# Side-chain edits at the interface of a nanobody with an ArsR-family regulator

## The starting design

The starting design was a 112-residue nanobody set against a largely helical surface of an ArsR-family transcriptional regulator from Pseudomonadota. All structures and outcomes described here are computational predictions, untested by experiment.

Target sequence: MTPATHGPTPSEMDGLFAALGDSTRRGVFFALMEKEQSIGELAQPLGITLSGLGQHIRVLEAARLVRTRKVGRERRCAIDPDGLERLETFARLQRTLWRSRFDALRRVVEE

Starting nanobody sequence: EVQLVESGGGLVQAGGSLRLSCVASGITFDGGLMAWYRQPPGNERDWVATIVVGWINYADSVKGRFTVSRDNAKNTLYLQMNSLEPEDTATYYCWDRVRDIWGQGTLVTVSS

The predicted pose of the binder on its target:
Amino acid sequence: MTPATHGPTPSEMDGLFAALGDSTRRGVFFALMEKEQSIGELAQPLGITLSGLGQHIRVLEAARLVRTRKVGRERRCAIDPDGLERLETFARLQRTLWRSRFDALRRVVEE
Amino acid sequence: EVQLVESGGGLVQAGGSLRLSCVASGITFDGGLMAWYRQPPGNERDWVATIVVGWINYADSVKGRFTVSRDNAKNTLYLQMNSLEPEDTATYYCWDRVRDIWGQGTLVTVSS
């Protein structure tokens, strides 16, 4: 049996929520959704320290919401496309479950 | 053509308030990162505040006195400045990070 195999596991969801549960990490994530950037370029307009941004990036990367790569002498940060898809899949699966409980109740009442 | 135009600057006495506007043309605001900077006379441009989506951060020197907001329907970024001090005297600029464009600035002068 292959249940909603496209949904994230409970452990993956814990990681995603922990990563995005911090308001500063959401700001970082949204900035990277708009444009990839090196850590040095991103820290100043966000008003956070380089070391603080580095720690946030590590948390986001561990949750697979962002990824980093070496481009020349810089380390660049970008969003990981799979991160949003995992969040969307979770929300869609929960809404589907909620609707099926409503539909099951409706069928009982109509019979 | 994308442009940012600031307005609302002027002369105000210490303790007073001003509201700056930054109107964008040629684009529609989509929650992207925008910021306010200021350049005091004879000094370098300093960061003031940033908004991205609904996340906002302020420089320590203005925290509690300034409020940034954005009205996407009007393509306008605002900076409400309260309890103004002479040290707030500067030309204020808005900045759109993705397009790397700046407005031409609006002068705020705070007299003691």

Residues are numbered sequentially along each chain, without an antibody numbering scheme. The binder's CDR2 lay along the target helix carrying S23, T24, G27 and F30, and reached across to target P45, L46 and G47. Framework residues Y37 and W47 met target Q44 and G47, respectively, while CDR1 and CDR3 converged around target E34. Each candidate was built on, and compared with, the best design so far, termed the parent.

## V98K

After V98K, the binder was predicted to hold the target more tightly than the parent did. This CDR3 position packed against target E34 as either valine or lysine. A positive charge near the glutamate plausibly helped, although no salt bridge was seen. The candidate became the parent.

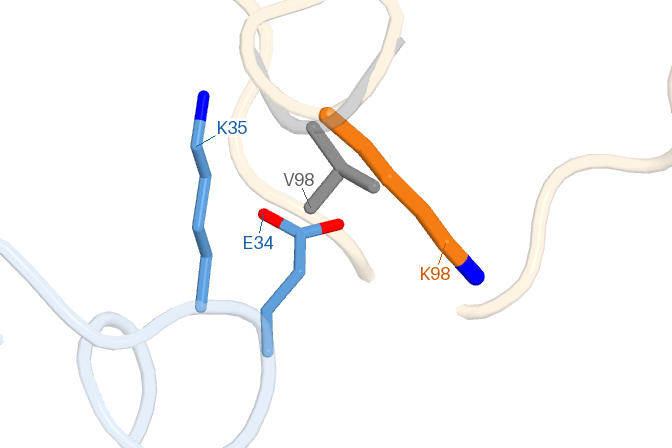
V98K beside target E34 and K35, with the old side chain gray, the new one orange and target residues blue. These views use one predicted model apiece and draw its polar contacts as dashes; only those that persist from model to model count as bonds in the text.

## G32S/N57R

Computed affinity following G32S/N57R was far lower. In CDR1, serine only grazed target E34, as glycine had. In CDR2, N57 had hydrogen-bonded to the backbone of target L46 and G47, whereas the longer arginine bonded to T24 instead. Binder Y37 also lost its hydrogen bond to target Q44, and CDR2 lost packing on F30 and T24. Arginine may have displaced the loop, but neither edit was tested alone.

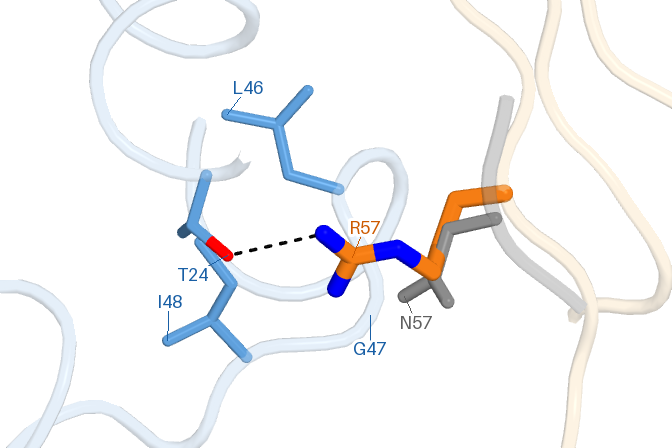
N57R near target T24, L46, G47 and I48.

## V52Y/R97H

The predicted result of V52Y/R97H was a loss of target engagement. Tyrosine in CDR2 kept valine's packing on target F30 and added contacts with G27 and the R26 backbone. Histidine in CDR3 hydrogen-bonded to target E34, K35 and Q37, but lacked arginine's salt bridge to E34 and its bond to the A31 backbone. Binder Y37, V53 and W55 again lost contacts, so the gains may have come at the cost of overall fit.

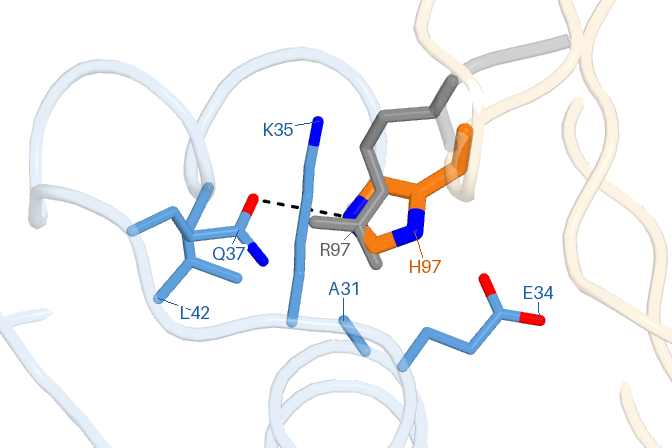
R97H among target A31, E34, K35, Q37 and L42.

## L33F

Candidate L33F behaved in the model much like the parent. The CDR1 residue kept its backbone hydrogen bond to target E34, and the new ring packed on A31, P45 and L46. Binder T50 and R97 meanwhile lost packing on target P45 and Q37, respectively, which perhaps offset the gain. The parent was retained.

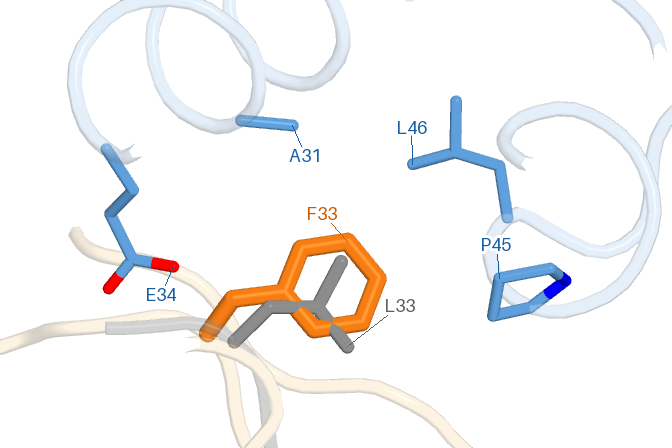
L33F with target A31, E34, P45 and L46.

## N57L/R97N

After N57L/R97N, the binder was expected to hold the target far more loosely. No reliable complex emerged, so new contacts could not be assessed. Leucine's side chain cannot make the hydrogen bonds that N57 had offered the target backbone, and asparagine cannot reproduce the salt bridge from R97 to target E34. Either loss could have contributed.

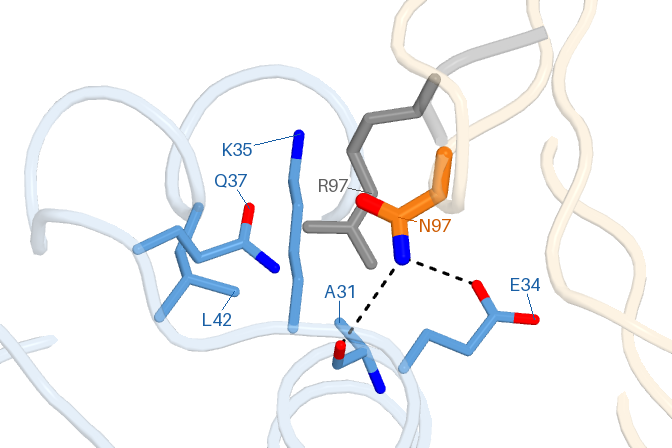
R97N near target A31, E34, K35, Q37 and L42.

## L33F/V53L

Predicted affinity following L33F/V53L was higher. F33 again packed on target A31, P45 and L46, while leucine in CDR2 took over valine's contact with target F30. Because L33F alone had made little difference, the gain pointed to V53L, by itself or in concert with F33. The longer aliphatic side chain probably covered the target's aromatic ring better. Both edits were carried forward.

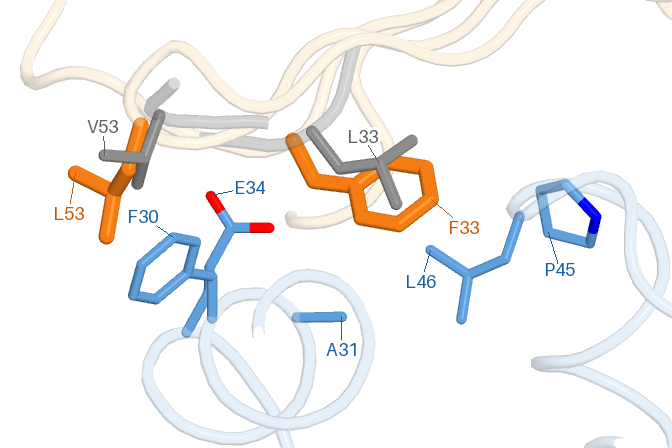
L33F and V53L with target F30, A31, E34, P45 and L46.

## L53V/W55Y/R97N

For L53V/W55Y/R97N, the computed outcome was poorer engagement. The restored valine scarcely reached target F30. Tyrosine at binder position 55 packed along the same helix as tryptophan, but gave up the hydrogen bonds to target S23 and the contact with F30, bonding to the L46 backbone instead. N97 made hydrogen bonds to target E34 and its neighbours without a salt bridge. Thinner coverage of F30 is one possible explanation, though the edits could not be separated.

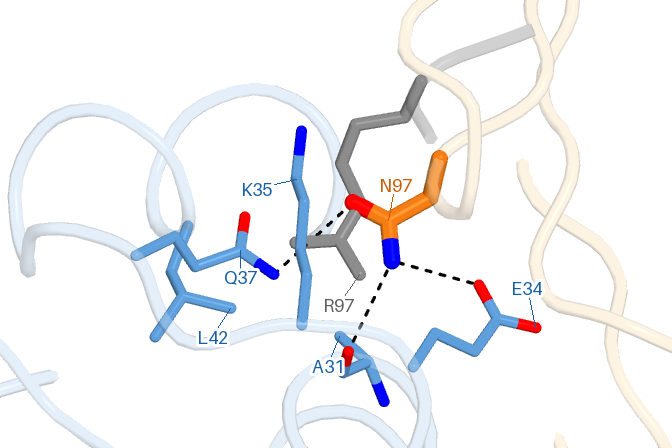
R97N shown with target A31, E34, K35, Q37 and L42.

## W55K/R97H

Candidate W55K/R97H was modelled as a severely compromised binder, with no dependable placement on the target. In the parent, W55 had packed on target G27, F30 and L46 and hydrogen-bonded to S23. A flexible, charged lysine seems a poor substitute on this mostly nonpolar patch, and histidine also removed arginine's salt bridge to target E34.

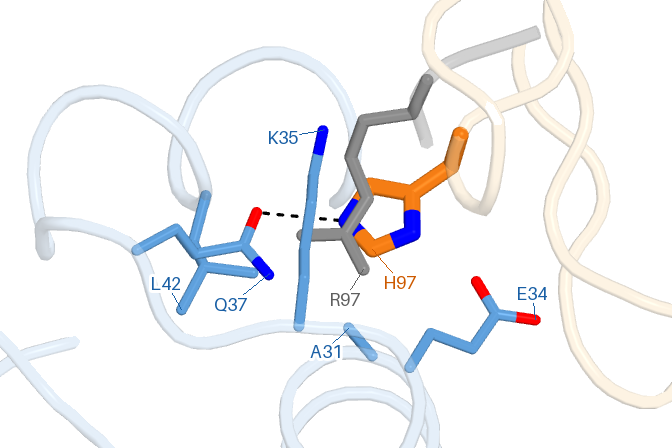
R97H beside target A31, E34, K35, Q37 and L42.

## G32L

After G32L, the binder was predicted to hold the target about as tightly as the parent did. Where glycine had made only glancing contact, leucine packed on target E34 and formed a backbone hydrogen bond to it. Binder W55 shifted its packing from target F30 towards S23 and T24, and R97 lost packing on Q37. The exchanges apparently balanced, and the edit was not kept.

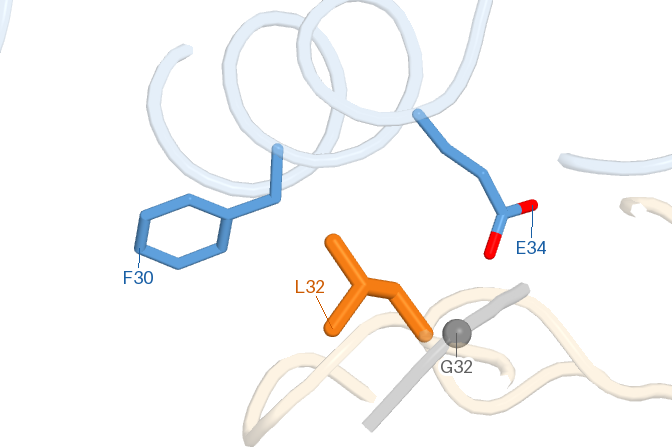
G32L near target F30 and E34.

## F33E

Modelled affinity following F33E was much lower, and the complex could not be placed with confidence. This single edit exchanged a ring resting on target A31, P45 and L46 for a carboxylate. Burying a charge among nonpolar residues is costly, and the nearby target E34 probably added repulsion.

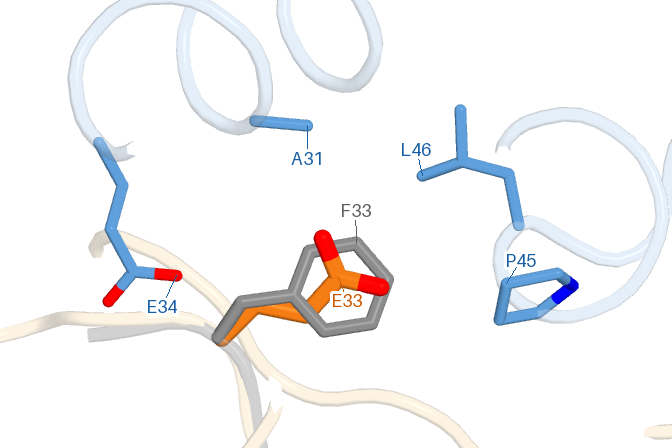
F33E laid onto the parent's pose, with target A31, E34, P45 and L46.

## F33N/K98R

The predicted effect of F33N/K98R on engagement was a large loss, leaving no trustworthy pose. Arginine preserved the positive charge beside target E34, whereas asparagine put a small polar group where F33 had packed. Position 33 was therefore the likelier cause, although arginine was not examined separately.

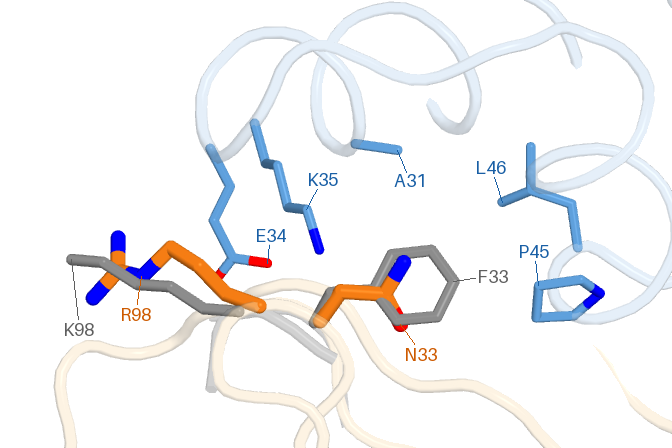
F33N and K98R laid onto the parent's pose, with target A31, E34, K35, P45 and L46.

## F33G/W55F

Candidate F33G/W55F behaved in the prediction as a greatly impaired binder, without a settled binding mode. Glycine removed the side chain covering target A31, P45 and L46. Phenylalanine kept position 55 aromatic, but is smaller than tryptophan and has no ring NH to offer target S23. Both contacts with target L46 may thus have suffered together.

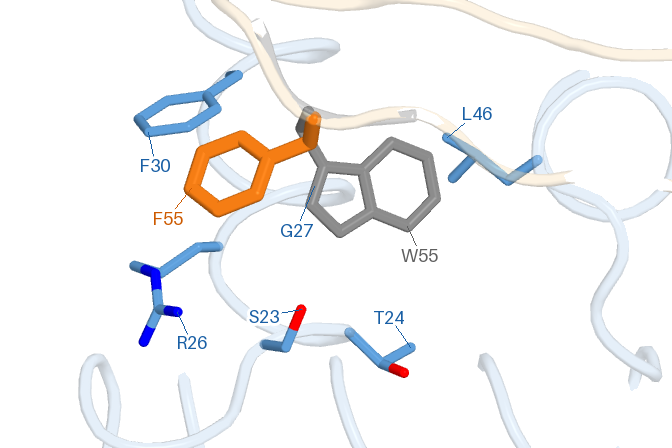
W55F laid onto the parent's pose, with target S23, T24, G27, F30 and L46.

## T50F/W55L

After T50F/W55L, the binder's computed hold on the target was far looser, and its position was uncertain. T50 in CDR2 had hydrogen-bonded to the backbone of target P45, and phenylalanine replaced its hydroxyl with a bulky ring. Leucine lacked both the flat face and the hydrogen-bond donor of W55. Hydrophobicity alone appeared insufficient for at least one of these sites.

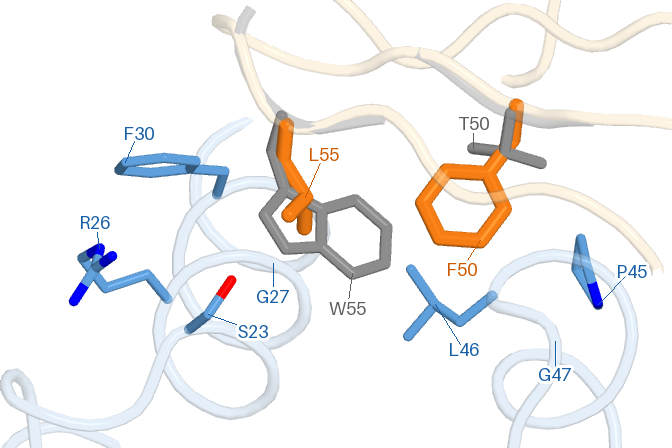
T50F and W55L laid onto the parent's pose, with target S23, G27, F30, P45 and L46.

## G31S/G32L/R97N

Affinity following G31S/G32L/R97N was predicted to be higher. In CDR1, S31 brushed target E34, where glycine had made no steady contact. L32 packed on target M33 and E34 and made a backbone hydrogen bond to E34. N97 gave up arginine's salt bridge and packing, but hydrogen-bonded to target E34 and Q37 and, through the backbone, to K35.

G32L alone had been neutral, so the gain needed at least one of the other edits. Perhaps the compact asparagine suited a fuller CDR1 around E34. The salt bridge was dispensable here, which suggests that the earlier losses involving R97N owed something to the accompanying edits. This candidate became the parent.

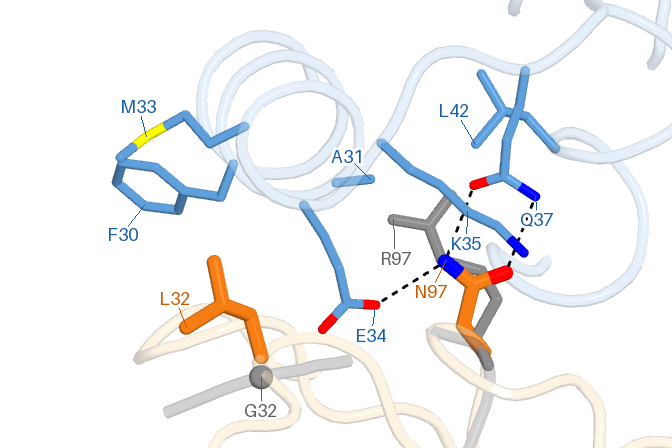
G32L and R97N with target F30, A31, M33, E34, K35 and Q37.

## N97W/K98W

For N97W/K98W, the modelled outcome was a steep loss of engagement, with no credible complex. The parent's CDR3 had met target E34, K35 and Q37 with an amide and a positive charge. Adjacent tryptophans removed both and probably crowded this polar site.

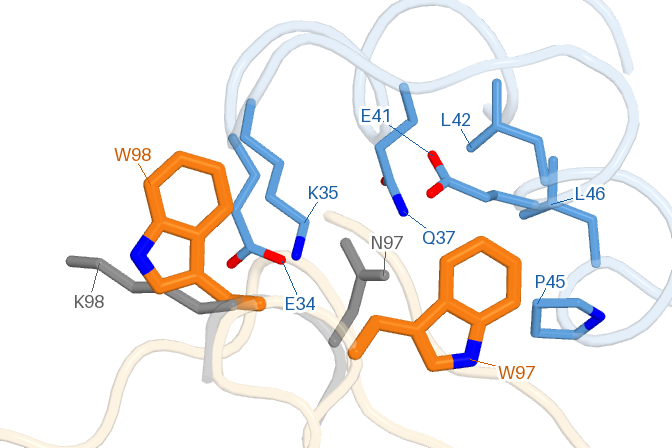
N97W and K98W laid onto the parent's pose, with target E34, K35, Q37, E41 and L42.

## F33N/W55V/N97Y

Candidate F33N/W55V/N97Y was predicted to be a much weaker binder and yielded no reliable pose. It lost the rings that had covered target A31, P45 and L46 and the helix around G27, and put a bulky tyrosine where asparagine had bonded to E34 and Q37. With so much altered, no single edit could be blamed.

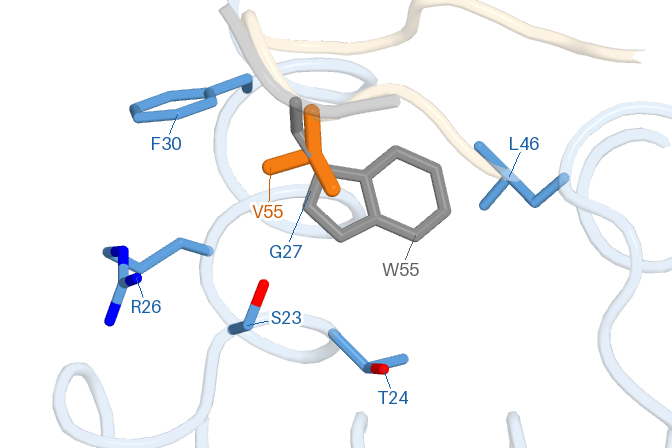
W55V laid onto the parent's pose, with target S23, T24, G27, F30 and L46.

## W55Y/K98I

After W55Y/K98I, the binder was expected to hold the target far more loosely, and its placement was unresolved. Tyrosine had earlier failed to reproduce tryptophan's hydrogen bonds to target S23. Isoleucine returned position 98 to a branched, uncharged residue like the original valine, removing the charge beside target E34. The two changes may have compounded each other.

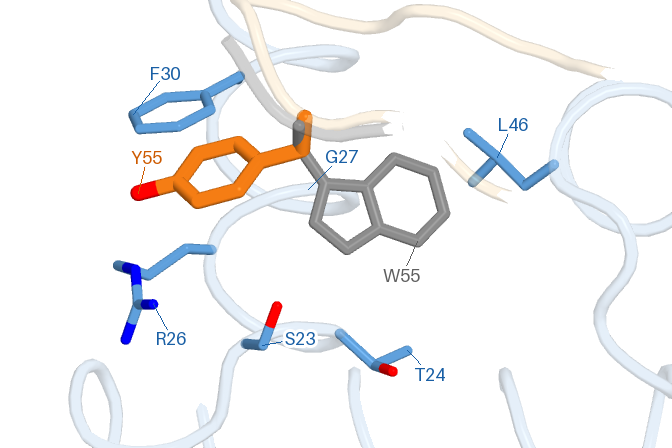
W55Y laid onto the parent's pose, with target S23, T24, G27, F30 and L46.

## The final design

The best design overall was the G31S/G32L/R97N candidate, which carried G31S/G32L/L33F/V53L/R97N/V98K relative to the start. Its predicted binding was far better than that of the starting design, and its interface was modelled with confidence.

Final nanobody sequence: EVQLVESGGGLVQAGGSLRLSCVASGITFDSLFMAWYRQPPGNERDWVATIVLGWINYADSVKGRFTVSRDNAKNTLYLQMNSLEPEDTATYYCWDNKRDIWGQGTLVTVSS

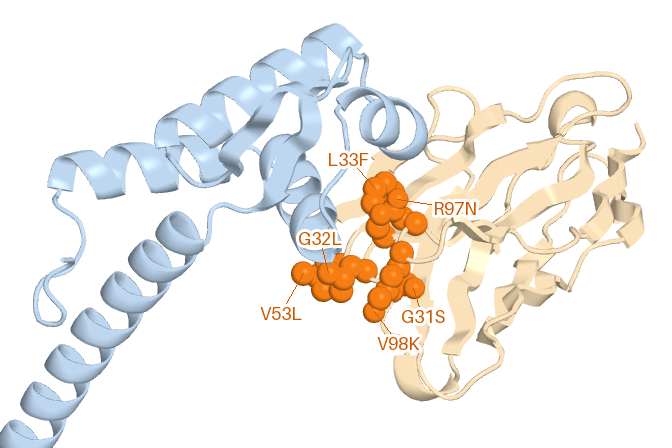
The final complex, with the target pale blue, the binder pale orange and side chains that differ from the start as orange spheres.

## What the target wants from a binder

The predictions favored nonpolar coverage of the target's helices: phenylalanine at binder position 33 against target A31, P45 and L46, leucine at 53 against F30, and tryptophan at 55 over G27 and L46, hydrogen-bonded to S23. Leucine was also tolerated at 33, but charged, small polar or absent side chains were disfavored. Every candidate replacing W55 fared worse, although each carried other edits.

Around target E34, K35 and Q37, the predictions favored lysine at binder position 98 and, together with S31 and L32, asparagine at 97. Paired tryptophans at 97 and 98 are best avoided. The small polar T50 and N57, which bonded to the backbone of target P45 and L46, appear worth keeping, since bulkier replacements at either position occurred only in candidates predicted to bind far more weakly.